Replacements in an antibody Fv designed against YaaA

The target is the S4 domain-containing protein YaaA from Bacillota.

Target sequence: MTNEIKIDTEFIKLEQLLKLASIVDSGGIAKMIIQDELIKVNGEIETRRGRKLYPGDIVEYQGEIFFIK

Starting Fv, numbered sequentially along each chain: VH: QVQLVQSGAEVKKPGSSVKVSCKASGYDFEYYYHSWVRQAPGQGLEYLGYINPYKGEANYNEKFKGRVTITADKSTSTAYMELSSLRSEDTAVYYCARAYWTRGRLRAGLVWGQGTMVTVSS VL: DVVMTQSPLSLPVTLGQPASISCRSSQSLLDEDGDSFLNWFQQRPGQSPRRLIYKASSRSSGVPDRFSGSGSGTDFTLKISRVEAEDVGVYYCMQALELPVTFGQGTKLEIK

Modelled complex:
Amino acid sequence: MTNEIKIDTEFIKLEQLLKLASIVDSGGIAKMIIQDELIKVNGEIETRRGRKLYPGDIVEYQGEIFFIK
Amino acid sequence: QVQLVQSGAEVKKPGSSVKVSCKASGYDFEYYYHSWVRQAPGQGLEYLGYINPYKGEANYNEKFKGRVTITADKSTSTAYMELSSLRSEDTAVYYCARAYWTRGRLRAGLVWGQGTMVTVSS
Amino acid sequence: DVVMTQSPLSLPVTLGQPASISCRSSQSLLDEDGDSFLNWFQQRPGQSPRRLIYKASSRSSGVPDRFSGSGSGTDFTLKISRVEAEDVGVYYCMQALELPVTFGQGTKLEIK
């Protein structure tokens, strides 16, 4: 299932995406998920919670797909 | 389950055109870039271009001088590559691959089609 | 265009022994985050290419740990710690930092 995430800024940070998509309630949990190598960005494991996501980027978590638009 | 299945082998005469299809399954086709790469017999890999199905935008390797057209049909989850004015040098296996794009950079695909042999001979 | 140069182009290896393949780019492959945009692909006889390594040193899912990548900027190495029969094929380095995407010439690995 692909979830479109619209941003009105140049980018959104990975941890902000996780909160915006209601995957987590807090930055602490977002940090843990990201640092545990549970997130892929554009097919590659991402461990940086401040990773900038631009329109066209694809984030994958537990079979869920998030497309930044 | 993620897979790209290409159309069958083709034999073409010089001066004609070929259109190779690449049907995607197991993912939401329109959100991923698709690129095309070819390999002449006994040779290395050569990049042709890509398509962004979401925006309907394509980009091409300048070396092909406008002979290549890359398109996508979102309703059938299928990418196409058409090469016109065929020459014997265009004999190759043509591959499609799923790709990613960020900040002006194409990230290499993890998923490749099985390849389509195109033979150009008189 | 970024030129990618591999060596050796032919690599006969005794089963169970290590192998090493070099790749050089004509310009730096570092992005603004310090990651080297260098990939290694394996193409077994009669098959499509398969990505082994991305970002110079990260293994793709399902790739055995006997494969490792190293290097940064312009000089990169793919190593196989202990060559197995299934490793026969052609290995390519590839850059995607600049369009058009360009590949090295390929290194044919054979068991002697």

All structures and effects described here are computed predictions, not measurements, and real binding may differ.

1. Variant heavy R103V shows a large loss of predicted affinity. In the starting design, which is the first template, this CDR-H3 arginine lies against target Y54. With valine, the Fv cannot be placed reliably on the target. A short, branched side chain probably cannot cover the tyrosine ring as the long arginine does. The template is unchanged.

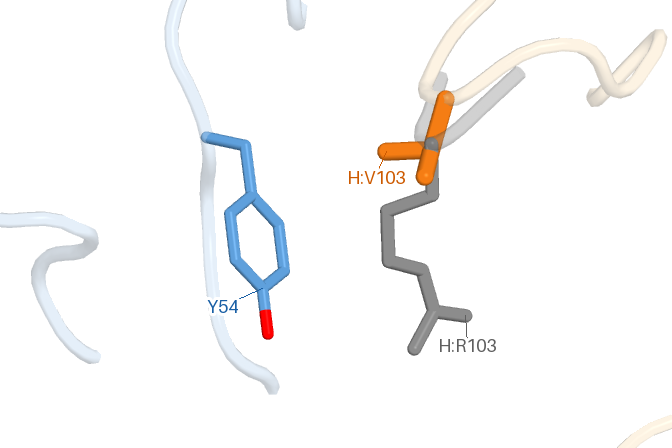
Heavy R103V is overlaid on the template pose near target Y54, with the old side chain gray, the new one orange and the target residue blue. Only one of the repeated predictions is pictured each time, with dashes for its possible hydrogen bonds; the description keeps to bonds found in a majority of the models.

2. The heavy W101A variant should bind the target more tightly than the template. The CDR-H3 tryptophan only grazes target N42, G56 and D57, and alanine retains a faint contact with G56. Meanwhile, heavy T102 comes to rest against target D57, and light R51 gains a hydrogen bond to the backbone of target G43. Removing a bulky, little-used ring may let its neighbors settle closer. This variant becomes the template.

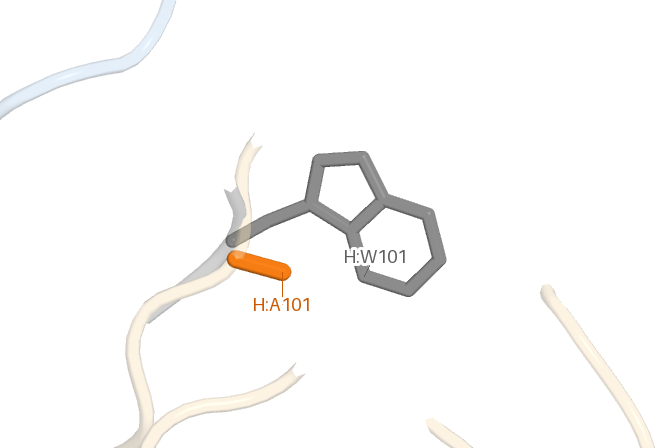
Heavy W101A is shown, with no target residue near enough to be drawn.

3. For the heavy Y54E variant, the computed strength of binding falls sharply. The CDR-H2 tyrosine rests on target F67 and hydrogen-bonds to target K69, whereas the glutamate variant has no well-defined binding mode. Although glutamate could in principle pair with the lysine, it offers F67 no ring and may be repelled by nearby target E4. The tyrosine is retained.

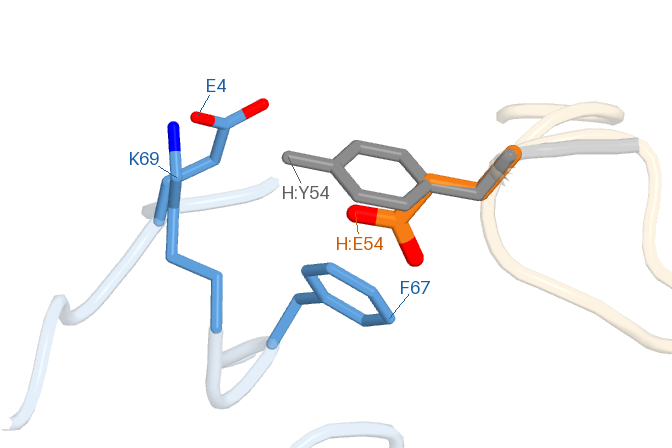
Heavy Y54E is overlaid on the template pose beside target E4, F67 and K69.

4. If the binder carries heavy Y32A, its complex with the target is expected to form far less readily. This CDR-H1 tyrosine covers target I58, and without it no dependable arrangement of the complex emerges. A methyl group is presumably too small to shield the hydrophobic isoleucine on the target strand. The replacement is dropped.

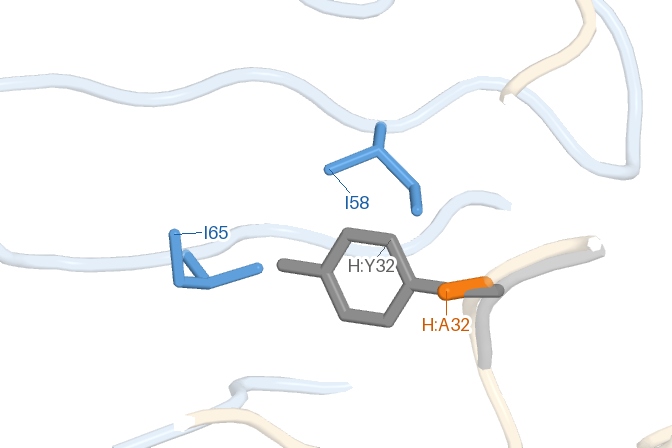
Heavy Y32A is overlaid on the template pose beside target I58 and I65.

5. The heavy Y54D/light K55R variant is predicted to engage the target much less strongly than the template. Beforehand, heavy Y54 contacts target F67 and K69, while light K55 in CDR-L2 lies along target E44 and hydrogen-bonds to the backbone of target I45. The variant's placement is too uncertain to assign new contacts. Loss of the aromatic ring is a plausible cause, but the bulkier arginine may also contribute. Neither replacement is kept.

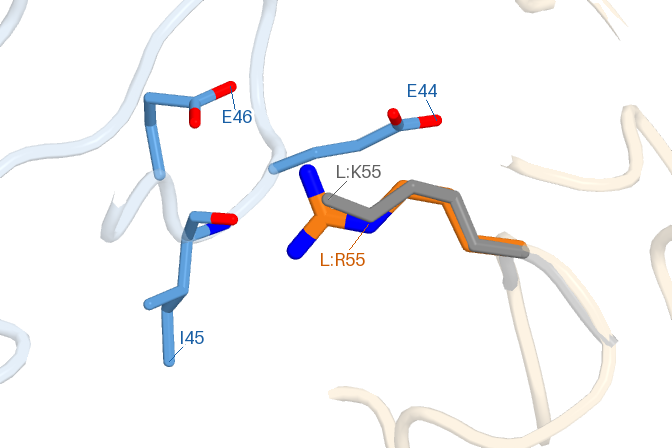
Light K55R is overlaid on the template pose beside target E44, I45 and E46.

6. Variant light D35T brings a steep drop in predicted affinity. The CDR-L1 aspartate forms a salt bridge with target R48, and the threonine variant finds no convincing position on the target. A neutral hydroxyl cannot replace the charge pair, which appears to help anchor the light chain. The template keeps its aspartate.

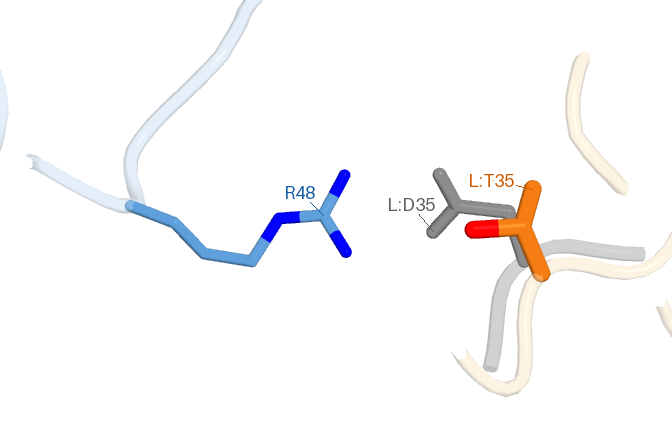
Light D35T is overlaid on the template pose beside target R48.

7. The heavy Y31S variant should bind far more weakly than the template. The CDR-H1 tyrosine fits against target T2, E4 and F67 and hydrogen-bonds to E4. With serine, the geometry of the complex is unresolved. Serine preserves a hydroxyl but likely lacks the reach and surface to span these strand residues, and it is not carried forward.

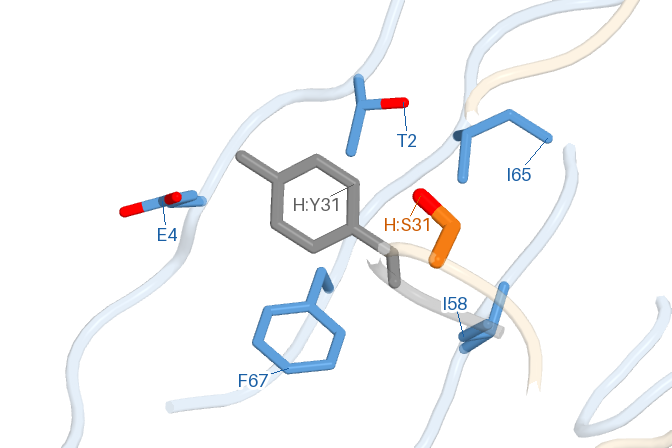
Heavy Y31S is overlaid on the template pose among target T2, E4, I58, I65 and F67.

8. For the light A96G variant, the modelled strength of binding grows greatly. Neither alanine nor glycine at this CDR-L3 position makes a lasting contact with the target, and the only new interaction is packing between heavy T102 and target G56. The contacts do not explain so large a gain, though removing the methyl group might ease the fit of neighboring loops. The template now carries heavy W101A/light A96G.

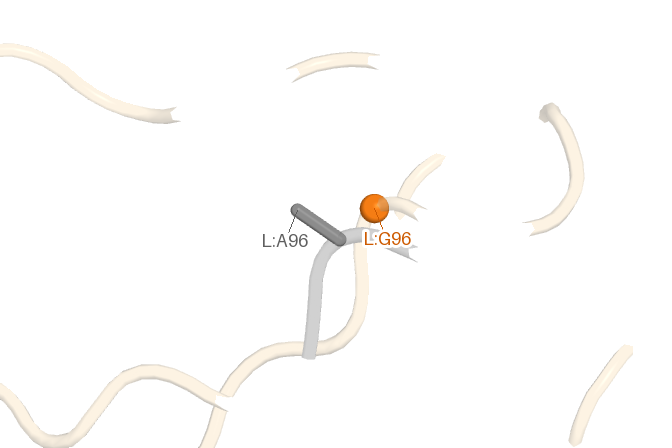
Light A96G is shown, with no target residue within drawing distance.

9. With heavy Y100H/R107T, the complex is expected to form much less readily. In CDR-H3, heavy Y100 spreads over target N42, G43 and I58, and the smaller histidine misses G43. Heavy R107 packs and forms a salt bridge with target E44, which threonine hardly reaches. Light K55 also stops packing against E44. New salt bridges, from light R51 to target E44 and from light K55 to target E46, do not compensate, nor does removing a positive charge near target R51. Either replacement could account for the loss, and both are discarded.

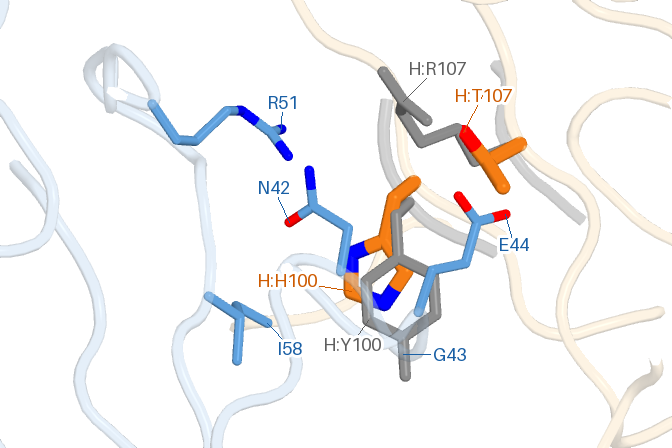
Heavy Y100H/R107T is shown with target N42, G43, E44, R51 and I58.

10. The heavy Y54D variant is computed to engage the target less strongly than the template. Tyrosine leans on target F67, whereas the short, charged aspartate holds no persistent contact, which suggests that the nonpolar packing matters. The penalty is milder than in variant 5, but the template has since changed, so the difference cannot be assigned to light K55R. The template stands.

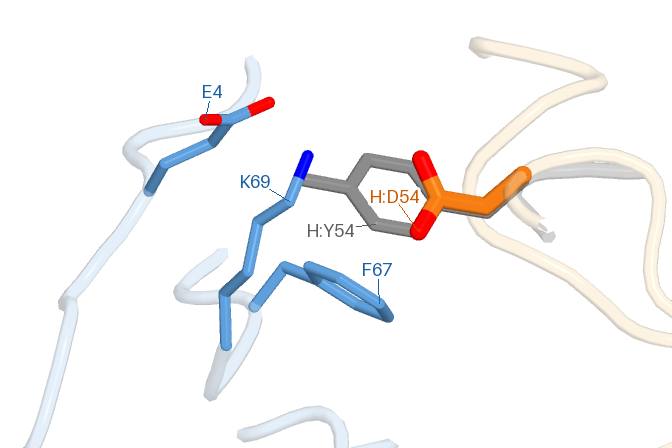
Heavy Y54D is shown with target E4, F67 and K69.

11. Variant light D35H loses predicted affinity. Histidine removes an acidic group from the vicinity of target E46, but reduces the salt bridge with target R48 to a glancing contact. Light D33 takes up packing and a salt bridge with R48 while giving up its backbone hydrogen bond to that residue. Together with variant 6, this suggests that the charge pair at light 35 outweighs the nearby repulsion. The aspartate stays.

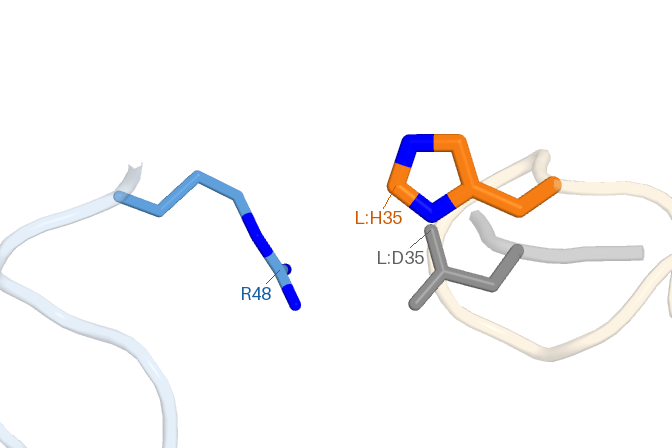
Light D35H is shown with target R48.

12. The heavy Y33V/light S36I variant should bind more tightly than the template. Neither position, in CDR-H1 and CDR-L1 respectively, contacts the target consistently before or after. However, light D33 gains a salt bridge with target K52 and a hydrogen bond to target Y54. Heavy T102 shifts its packing from target G56 to target Y54, and heavy R103 loses a hydrogen bond to that tyrosine. The benefit seems indirect, perhaps through loop shape, and cannot be credited to either replacement alone. Both enter the template.

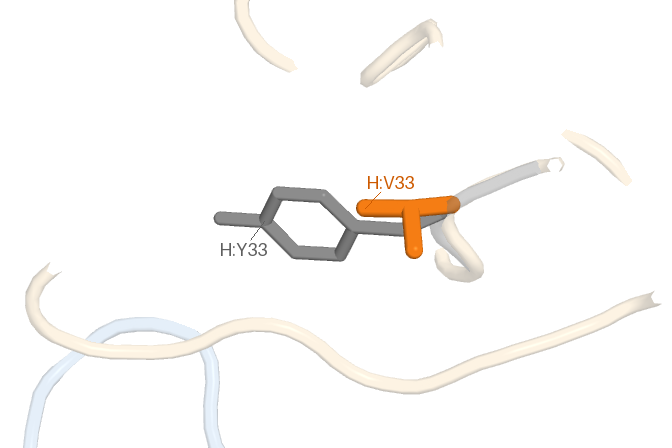
Heavy Y33V is shown, with no target residue close enough to appear.

13. For the heavy Y54H/light Y54K variant, the predicted strength of binding declines. The heavy-chain histidine still meets target F67. In the light framework, lysine keeps the tyrosine's packing against target E44 but hydrogen-bonds to the backbone of target G43 instead of I45. Light S58 gains a hydrogen bond to target E44, yet heavy R107 no longer packs there, and heavy D28 loses its packing and its hydrogen bond to the backbone of target T2. These scattered losses may explain the result, but the two replacements cannot be separated. Neither is adopted.

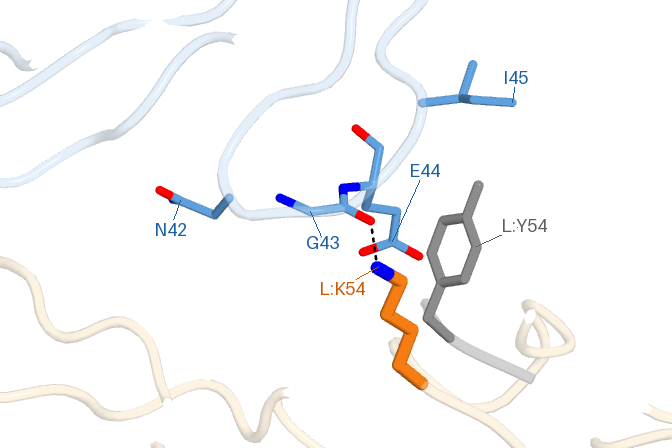
Light Y54K is shown with target N42, G43, E44 and I45.

14. If the binder carries heavy R103L, the complex is expected to form less readily. Leucine lies against target Y54 as arginine does, but that tyrosine loses its packing with heavy T102 and its hydrogen bond with light D33. Considered alongside valine in variant 1, this implies that hydrophobic contact alone is insufficient, and that arginine's length or charged end helps organize the site. Arginine remains in the template.

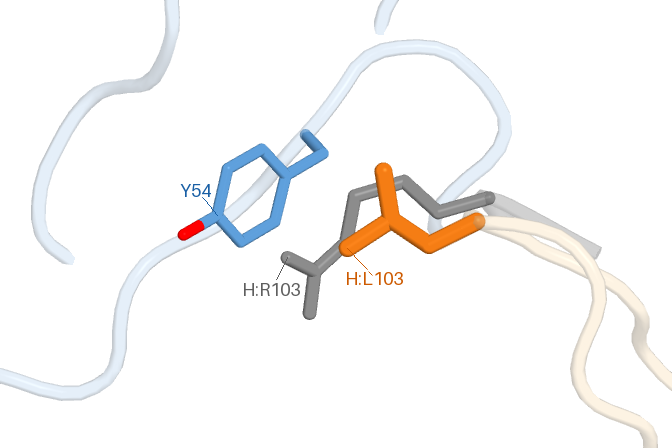
Heavy R103L is shown with target Y54.

15. The heavy Y54N/T102D variant is modelled as engaging the target less strongly than the template. Asparagine maintains contact with target F67. In CDR-H3, threonine packs against target Y54 and D57 and hydrogen-bonds to D57, while aspartate trades these contacts for a salt bridge with target R51 and places its negative charge beside D57. That repulsion and the loss of the ring at heavy 54 are both possible causes. The template is unchanged.

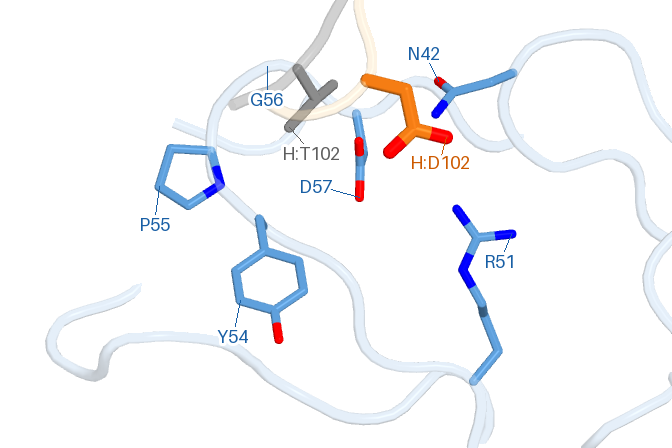
Heavy T102D is shown with target N42, R51, Y54, P55, G56 and D57.

16. Variant heavy Y100P/light D33E shows a large fall in predicted affinity. Proline keeps the tyrosine's contact with target N42 but loses G43 and I58, and it may also constrain CDR-H3. The longer glutamate in CDR-L1 preserves the hydrogen bonds with target R48 and Y54, but no longer packs against that tyrosine and touches target K52 without a salt bridge. Reduced coverage at heavy 100 echoes variant 9, although neither variant isolates it. Both replacements are set aside.

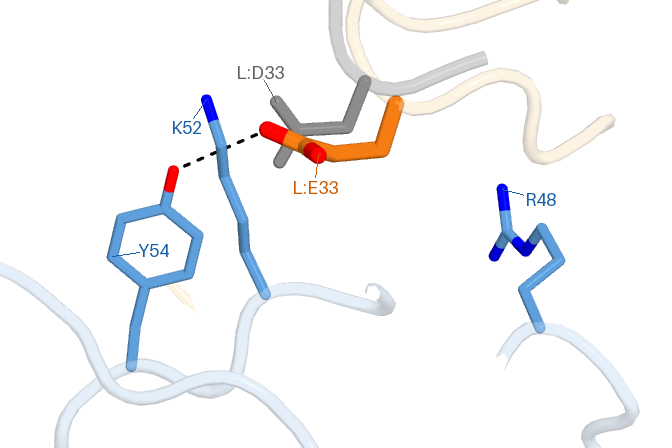
Light D33E is shown with target R48, K52 and Y54.

17. The heavy Y31V variant should bind much less tightly than the template. Valine still contacts target T2 and F67 and adds target I58, but it loses the tyrosine's packing and hydrogen bond with target E4. Heavy D28 also loses part of its hold on target T2. Gains elsewhere, including a hydrogen bond from heavy Y54 to target K69 and a salt bridge from light D35 to target R51, do not offset this. As serine also fares poorly, the site appears to need more than a small polar or nonpolar group supplies. Tyrosine is kept.

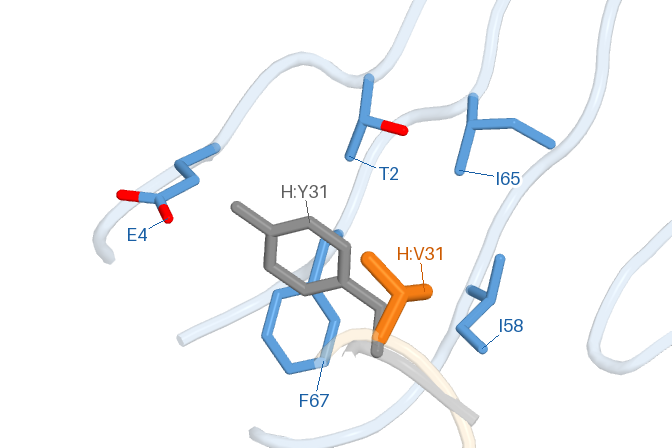
Heavy Y31V is shown with target T2, E4, I58, I65 and F67.

The best design overall is variant 12, which carries heavy Y33V/W101A and light S36I/A96G. It is predicted to bind far more strongly than the starting Fv, and its interface is modelled with confidence.

Final sequence: VH: QVQLVQSGAEVKKPGSSVKVSCKASGYDFEYYVHSWVRQAPGQGLEYLGYINPYKGEANYNEKFKGRVTITADKSTSTAYMELSSLRSEDTAVYYCARAYATRGRLRAGLVWGQGTMVTVSS VL: DVVMTQSPLSLPVTLGQPASISCRSSQSLLDEDGDIFLNWFQQRPGQSPRRLIYKASSRSSGVPDRFSGSGSGTDFTLKISRVEAEDVGVYYCMQGLELPVTFGQGTKLEIK

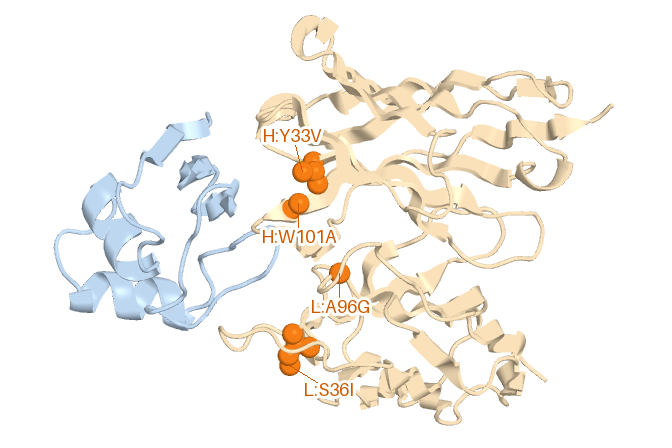
The final complex is shown with the target pale blue, the binder pale orange and the side chains that differ from the start as orange spheres.

Against this target, the predictions favor aromatic side chains over the strand surface around target I58 and F67. Heavy Y31 spans target T2, E4 and F67 and supplies a hydrogen bond, heavy Y32 covers target I58, and heavy Y54 rests on target F67. Single replacements support tyrosine at each of these positions. Heavy Y100, across target N42, G43 and I58, is supported only by paired replacements, and the adjoining contact of heavy D28 with target T2 is not tested directly.

Along the target's loops, the predictions favor matched charges and hydrogen bonds. The clearest preferences are for aspartate at light 35, opposite target R48, and a long arginine at heavy 103, against target Y54. Paired replacements suggest, less firmly, keeping light D33 opposite target K52, a neutral hydroxyl at heavy 102 beside target D57, and heavy R107, light Y54 and light K55 around target E44.

The predicted gains come from positions with little or no direct contact: small residues at heavy 101 and light 96, and valine at heavy 33 together with isoleucine at light 36. The predictions argue against shrinking the contacting tyrosines, placing an acid at heavy 54, removing the charge at light 35 or exchanging heavy R103 for a shorter aliphatic residue.